# Minibinder mutations against the transcriptional regulator ChbR

The target is the DNA-binding transcriptional regulator ChbR from Enterobacterales.

Target sequence: MMTTEISTAREQQLFNGKNFHVVIYNKTESVSGLHQHDYYEFTVVLTGRYYQEINGKRVLLERGDFVFIPMGSHHQSFYEFGATRILNVGISRRFFEKHYLPLLPFGLVASQVYAVQSAFLGYVESVIASLNFRETEFDEFIELVSFYVINRLRHYREEPVADVTPQWLKIPWKPCMIS

Starting minibinder: MEILTLDEAVETLDEFHKILENMSPEEVEEWLEENGYEVEVDDEDEDVLVFRIDVGNYRVNIIFLKGKLFEFAIQGQ

A model of the two together, with the target as the first chain:
């Protein structure tokens, strides 16, 4: 059997003993590698839009949208629309399962798109631009943000997503395969 | 230790990404050291290499997957 090996990002190495793994960047047109991870993750779009493929399903994410990505999910990002800013937060398995998992309904779908409230985005953007964090304050801010985002999963009602890729989104990059 | 807003740290990392994206991990490590960063190396996994540096009041993890620059992660100190 020939299977393409997918890179696995591991909490033990990436988190360096912390509960959160935070990636925030202004992306130009690019394609991330296809990967999975042994921790929980969410991605919030702060500016712009991009396409993410999660477990084979491609979804469009725009400002204020987020996805929740459980451990073991395979995903890849396609930044095809110019500059995009995201807030990506990995949450350690231990922390998530202790504090967040008990709050969640069964049957969450990794490719479901959710939204945060616009006032929350304003708060996050203001903090990013203005606050100097001391000691544990960065971690506390991330914990506050993650709690808000996880709680959106509890209260959000799903709406049907159009099952078509718009013509201006056609033809994604082919995933990079291990040779 | 310089105290930065998160946005200032992100701007720094955006510049690093532009400079470093086509370098080998060895070239990245050398560039960082030449530019005053003390690099801690974590190479426990054969597919994942992490360089850890301080950018002001933040700890930054520079992650390579299979030798290619993948992302920068930010942690408080």
């Amino acid at each position: 059997m020939m299977t393409t090996e997918i890179s696995t990002a591991r909490e033990q190495q990436l988190f360096n003993g912390k509960n959160f793994h935070v990636v925030i960047y202004n992306k130009t047109e690019s394609v991330s590698g296809l990967h999975q991870h042994d921790y929980y993750e969410f991605t919030v779009v702060l500016t712009g839009r991009y396409y993410q493929e999660i477990n084979g399903k491609r979804v469009l994410l725009e400002r204020g949208d987020f996805v929740f990505i459980p451990m073991g999910s395979h995903h890849q990002s396609f930044y095809e629309f110019g500059a995009t800013r995201i807030l990506n937060v990995g949450i350690s398995r231990r922390f998530f399962e202790k504090h967040y998992l008990p709050l969640l309904p069964f049957g969450l779908v990794a490719s479901q798109v959710y939204a945060v409230q616009s006032a929350f985005l304003g708060y996050v953007e203001s903090v990013i631009a203005s606050l100097n964090f001391r000691e544990t304050e960065f971690d506390e801010f991330i914990e506050l943000v993650s709690f808000y985002v996880i709680n959106r999963l509890r209260h959000y009602r799903e709406e049907p997503v159009a099952d078509v890729t718009p013509q201006w989104l056609k033809i994604p990059w082919k995933p990079c395969m291990i040779s | 230790m310089e105290i930065l807003t998160l946005d200032e740290a992100v701007e720094t990392l955006d510049e690093f990404h532009k400079i470093l994206e086509n370098m080998s991990p060895e070239e990245v490590e050398e560039w960082l050291e030449e530019n005053g960063y003390e690099v801690e190396v974590d190479d426990e996994d054969e597919d994942v290499l992490v360089f850890r540096i301080d950018v002001g009041n933040y700890r930054v993890n520079i992650i390579f997957l299979k030798g290619k620059l993948f992302e920068f992660a930010i942690q408080g100190q």

All structures, gains, losses and neutral effects described here are computed rather than measured.

## I3->N/D42->N/D43->N/D47->N

In the starting binder, loop residue I3 rests against target N132, and D42 in strand 1 hydrogen-bonds to target Q13. In the following loop, D43 grazes Q13 and D47 has no stable partner.

Changing all four to asparagine is predicted to be damaging, so the starting design remains the current lead. The Q13 contacts survive, but binder N3 only brushes N132. The lost isoleucine packing or the reduced negative charge may be responsible.

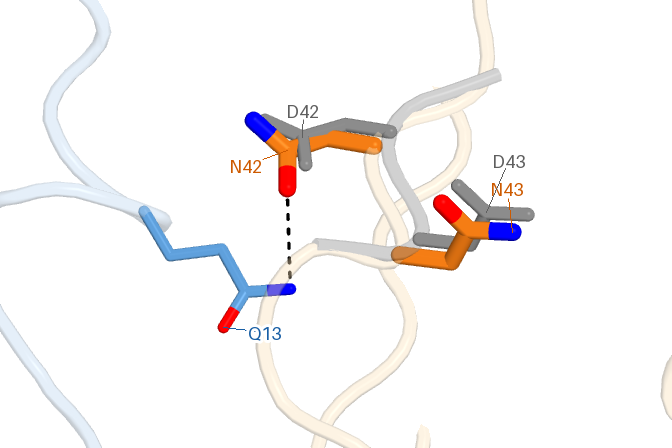
D42->N and D43->N beside target Q13, with old side chains gray, new ones orange and target residues blue. Here and below, any dashes link polar atoms that lie close in one sampled model; only those that persist from model to model count as bonds in the text.

## G76->A

Binder G76, in strand 4, makes only glancing contact with target K18, F138 and D139.

Alanine is predicted to be advantageous, and this mutant becomes the current lead. Its methyl group nestles against target F133 and F138, probably filling a small hydrophobic gap. Elsewhere, binder I74 loses contact with F138, while binder L13 meets target Y25.

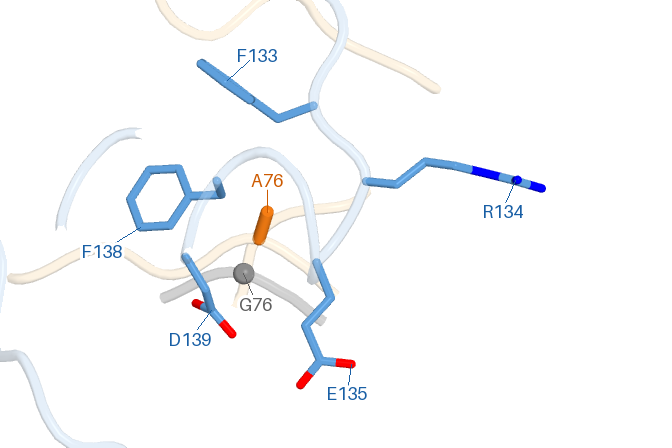
G76->A with target F133, R134, E135, F138 and D139.

## V10->I/D14->N/Q75->R

On binder helix 1, V10 touches target I24 and Y25, while D14 hydrogen-bonds to target N26 and forms a salt bridge with R85. Q75, in strand 4, bonds to target N16 and the F15 backbone and lies against K18.

The combination is predicted to be advantageous and is carried forward. I10 keeps the same partners, and N14 retains the bond to the N26 backbone but loses the salt bridge. R75 pairs with target E135 and D139 and touches F138, despite the nearby positive K18. These new salt bridges may help, though no mutation is tested alone.

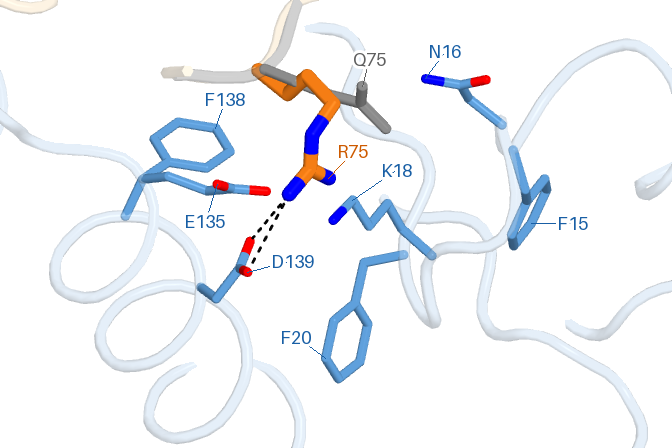
Q75->R among target F15, N16, K18, E135, F138 and D139.

## N14->E/Y58->F/K66->N/A73->S

Binder N14 bonds to the target N26 backbone, and loop residue K66 to the target E5 backbone. Y58 in strand 3 skims target F133 and F138, and A73 in strand 4 sits against target H21.

These mutations are predicted to be damaging and are dropped. E14 restores the salt bridge to target R85 and S73 keeps its partner, but F58 has no lasting contact and N66 switches to target S7. Binder H17 and D47 also lose hydrogen bonds, so scattered losses may outweigh the added charge pair.

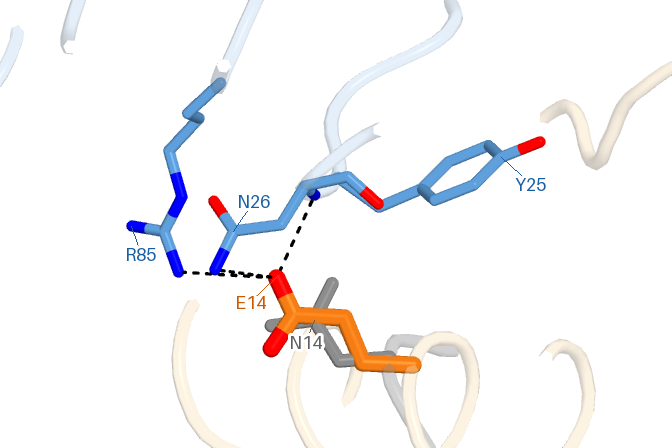
N14->E next to target Y25, N26 and R85.

## E2->I

Binder E2 lies in the N-terminal loop and makes no consistent contact with the target.

Isoleucine here is predicted to be tolerated, with no clear change, and the current lead keeps E2. I2 finds no partner either, which probably explains why exchanging a charged side chain for a hydrophobic one matters so little.

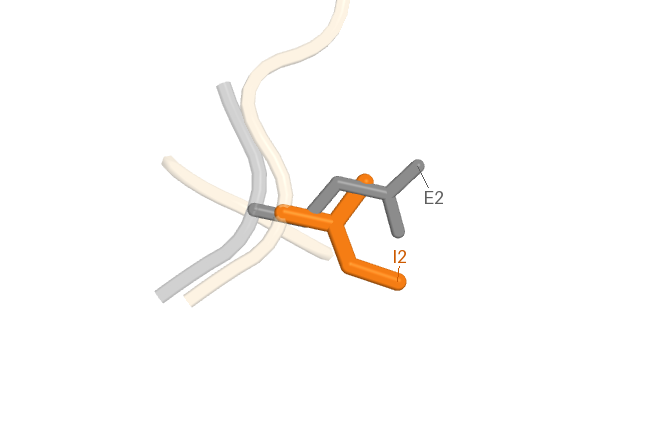
E2->I, with no target residue close enough to draw.

## D7->E/H17->D/N61->D/L65->M

In helix 1, D7 forms a salt bridge with target R85 and a backbone hydrogen bond with I128, while H17 bonds to target T28 and touches Y25, K27 and E29. In strand 3, N61 bonds to the target L14 backbone and L65 contacts target H35.

Predicted to be advantageous, this mutant takes over as the current lead. E7 preserves both interactions, and D17 still holds Y25 and T28. D61 now bonds to target N16, and M65 reaches target S7 and A9 as well as H35. Broader packing and added hydrogen bonds from binder R52 and E71 may contribute, but the four mutations cannot be separated.

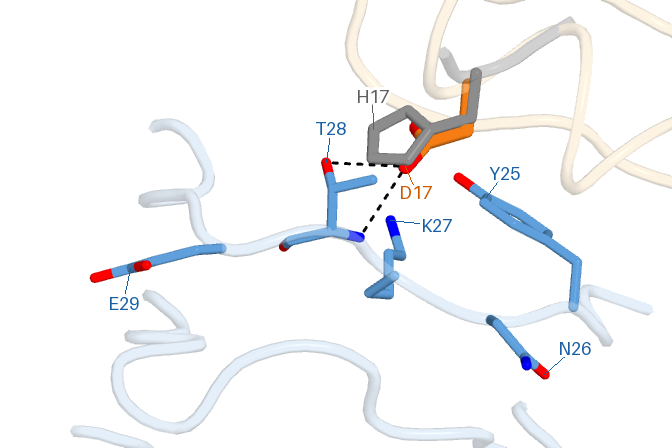
H17->D alongside target Y25, N26, K27, T28 and E29.

## T5->L

The backbone of binder T5, just before helix 1, hydrogen-bonds to target N132.

The mutation is predicted to be tolerated, without benefit, and is not kept. L5 gives up that bond but leans on target S130 and L131, and binder L6 gains a backbone bond to L131. The exchange appears roughly even.

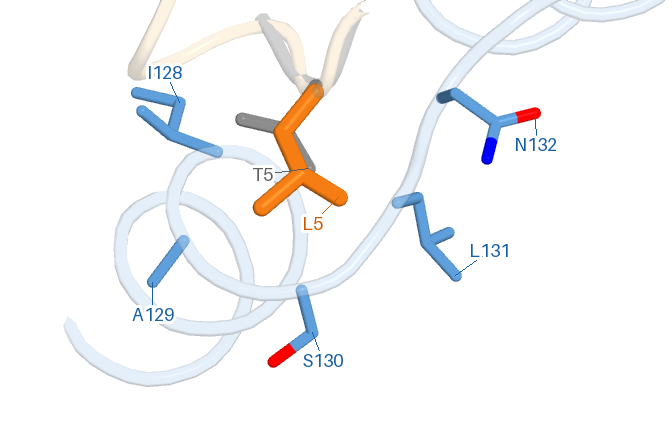
T5->L near target I128, A129, S130, L131 and N132.

## L13->F/N14->H/V50->M/E71->Q

Helix residues L13 and N14 engage target Y25 and N26, respectively. V50 in strand 2 touches target Q13, and E71 in strand 4 bonds to target H21 and contacts V23.

This set is predicted to be severely damaging and is discarded. Q71 keeps its contacts and M50 shifts to target L14, but F13 and H14 both disengage. Binder I10 and D17 lose contacts too, suggesting that the bulkier rings unseat helix 1.

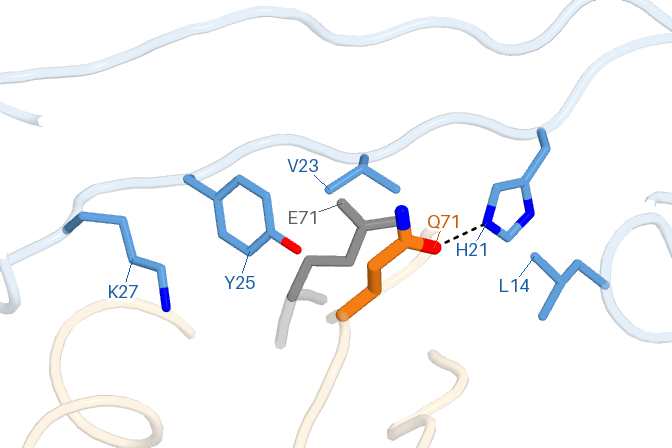
E71->Q with target L14, H21, V23, Y25 and K27.

## N14->E/D17->Y/K66->H/I74->L

Binder N14, D17 and K66 hydrogen-bond to target N26, T28 and E5, respectively. I74, in strand 4, lies against target V22 and pairs with its backbone.

The current lead stays, as the mutant is predicted to be damaging. E14 again reaches target R85, but Y17 touches T28 without bonding to it. H66 turns to target S7, and L74 keeps the backbone pairing while its side chain moves to target F138. Losing the T28 bonds is one plausible cost.

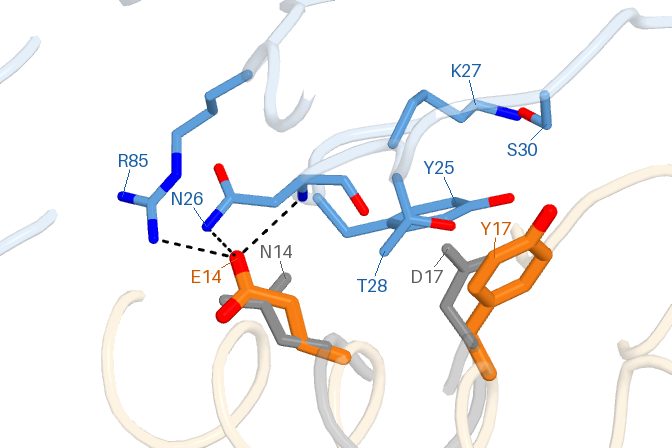
D17->Y and N14->E beside target Y25, N26, T28 and R85.

## L4->H/N14->M/D45->K

Binder loop residue L4 lightly contacts target N132 and F133, and N14 bonds to the target N26 backbone. D45, in the loop after strand 1, forms a salt bridge with target R10.

Together the changes are predicted to be highly damaging, and none is retained. H4 remains peripheral, M14 cannot make the asparagine's hydrogen bond, and K45 puts a positive charge against R10. Binder I3 and T5 also let go of N132. The charge reversal and the lost bonds probably compound each other.

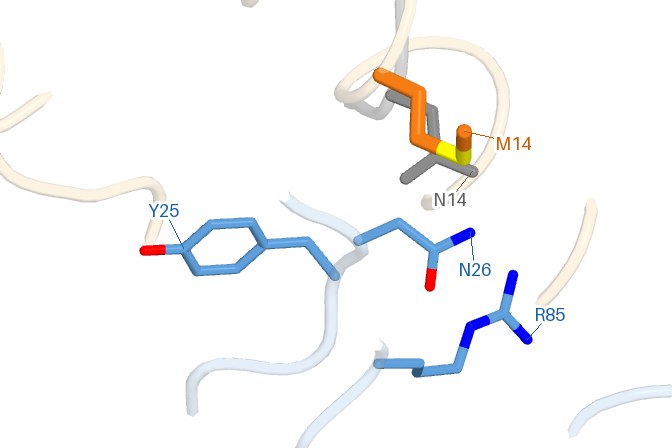
N14->M with target Y25, N26 and R85.

## I10->Q/R75->Q/A76->L

Binder I10 sits among target I24, Y25 and R85. In the current lead, R75 rests on target N16, without its earlier salt bridges, and A76 meets target F133 and F138.

This mutant is predicted to be damaging and is set aside. Polar Q10 keeps only I24, Q75 touches target N16 and K18, and L76 adds target R134 while binder N57 loses its bond to the F133 backbone. Poorer hydrophobic packing at position 10 or crowding at 76 could be the cause.

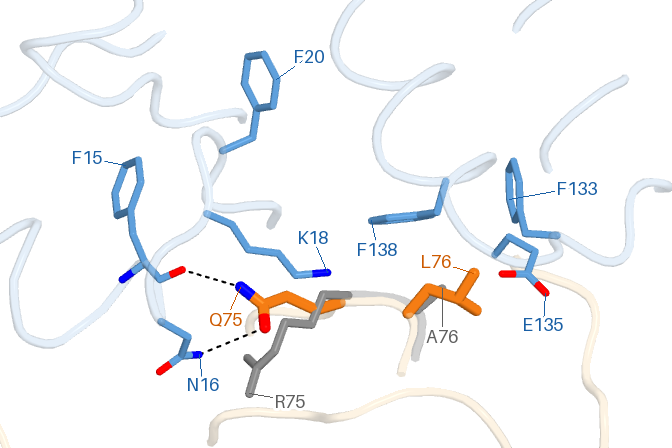
A76->L and R75->Q near target N16, K18, F133 and F138.

## D42->G

Binder D42, in strand 1, lies against target Q13.

Glycine is predicted to be tolerated, a neutral change that is not adopted. G42 leaves the interface and binder R52 loses its bond to Q13, but binder D43 gains a backbone bond there and D47 engages target S7 and T8. The neighboring loop seems to compensate.

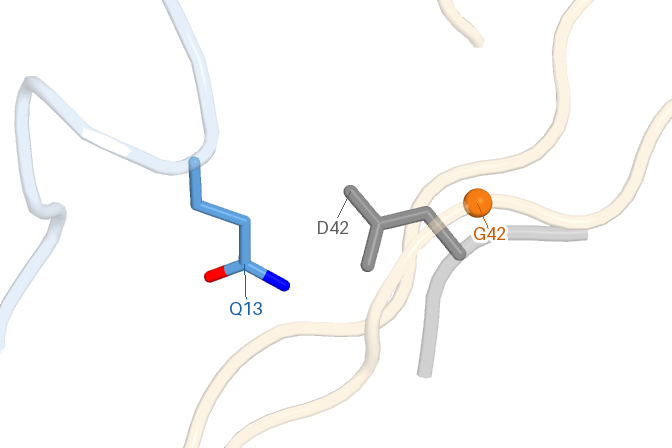
D42->G beside target Q13.

## L4->F/E7->P/E44->M/F70->H

Binder E7 ties helix 1 to target R85 and I128, and F70 in strand 4 contacts target H35. In the loops, L4 grazes target N132 and F133, and E44 grazes target Q13.

The result is predicted to be strongly damaging, leaving the current lead in place. F4, M44 and H70 have no persistent partners. P7 touches target I128 and A129, but proline has neither the charge for the salt bridge nor the amide hydrogen for the backbone bond. That double loss is a likely contributor, although it is not isolated.

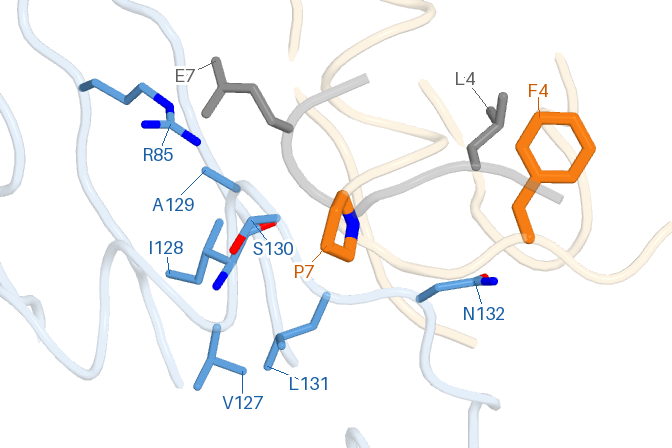
E7->P and L4->F with target R85, I128, A129 and N132.

## N14->V

Binder N14, in helix 1, touches target N26 and hydrogen-bonds to its backbone.

On its own, valine is predicted to be damaging, so asparagine stays. V14 still touches N26 but cannot bond to it, and binder D17 loses one of its bonds to target T28. A polar side chain thus seems useful here. Glutamate also makes the N26 bond, but appears only alongside other mutations that may account for those losses.

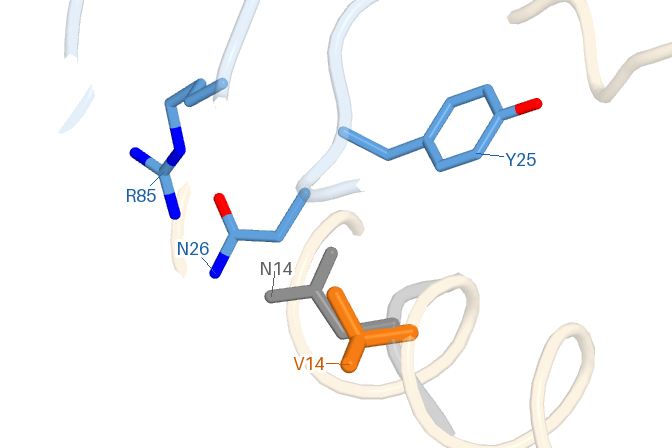
N14->V against target Y25, N26 and R85.

## R52->Y/D61->Q/M65->L/R75->Q

R52, in binder strand 2, bonds to target N16 and the Q13 backbone. Binder D61 and R75 also contact N16, while M65 spans target S7, A9 and H35.

All four together are predicted to be tolerated, with no net gain, and the current lead is unchanged. Y52 keeps the N16 bond, and Q61 bonds to target H21 and the L14 backbone. L65 touches target S7 and G33, and Q75 meets target K18. This face of the sheet apparently accepts alternative contacts.

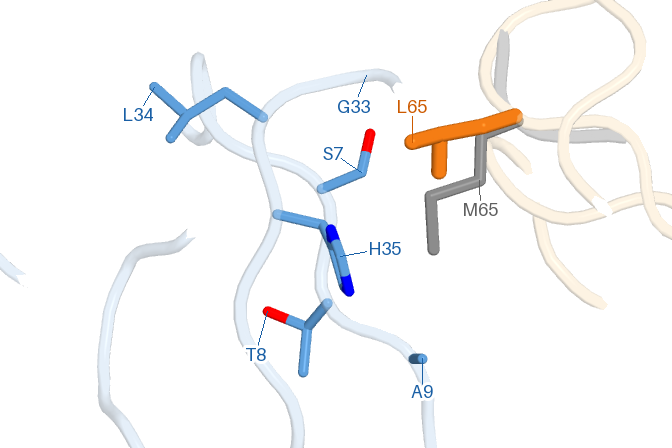
M65->L among target S7, A9, G33 and H35.

## D17->H/E21->K/A73->G

In helix 1, D17 contacts target Y25 and bonds to T28, which binder E21 only brushes. A73, in strand 4, now has just slight contact with target H21, V22 and V23.

The mutant is predicted to be tolerated, about level with the current lead, and does not replace it. H17 keeps the T28 bonds and adds target K27, while K21 and G73 remain marginal. Hydrogen bonding probably matters more than charge at position 17.

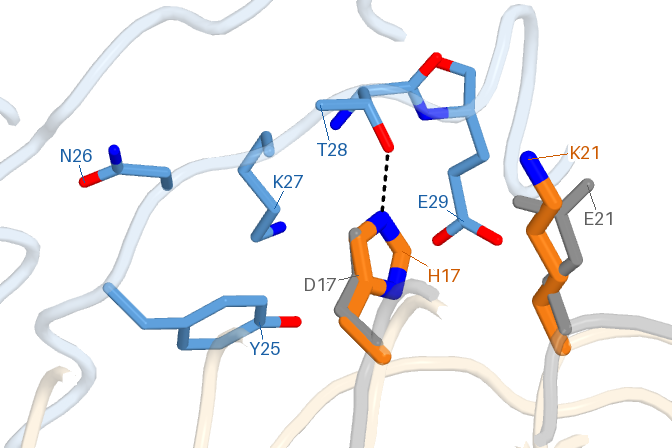
D17->H and E21->K near target Y25, K27, T28 and E29.

## The final design and what ChbR favors

The best design carries D7->E/V10->I/D14->N/H17->D/N61->D/L65->M/Q75->R/G76->A. It is predicted to be far better than the start, and its interface is modelled with confidence.

Final sequence: MEILTLEEAIETLNEFDKILENMSPEEVEEWLEENGYEVEVDDEDEDVLVFRIDVGNYRVDIIFMKGKLFEFAIRAQ

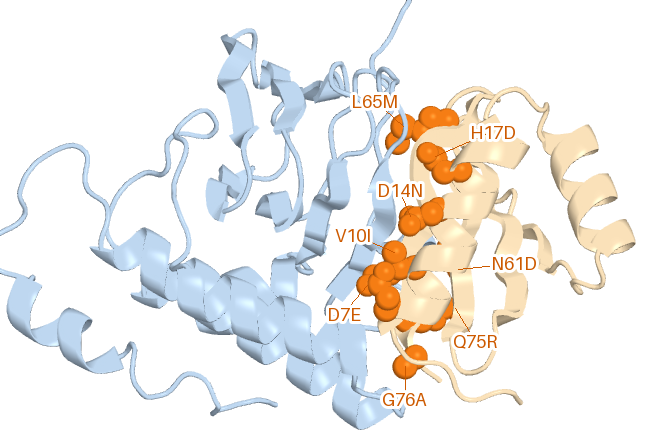
The final complex, with the target pale blue, the binder pale orange and side chains that differ from the start as orange spheres.

The predictions favor a binder helix that mixes hydrophobic and polar contacts. L6 lies against target I128, F133 and F138, and an acidic residue at 7 holds target R85 and the I128 backbone. Aliphatic side chains at 10 and 13 cover target I24 and Y25. Asparagine at 14 bonds to target N26, and aspartate or histidine at 17 bonds to target T28.

On the binder's sheet and loops, the models favor alanine over glycine at 76, beside target F133 and F138, the one gain traced to a single mutation. They also retain backbone pairing between I74 and target V22, acidic D45 opposite target R10, hydrophobic residues at 65 and 70 near target H35, and hydrogen-bonding side chains at 52 and 61. Binder positions 2, 5 and 42 appear more forgiving.

The predictions argue directly against valine at binder position 14. With less certainty, since these come in combinations, they also disfavor proline at 7, a polar residue at 10, bulky rings at 13 and 14, tyrosine at 17, a positive charge at 45 and a large side chain at 76.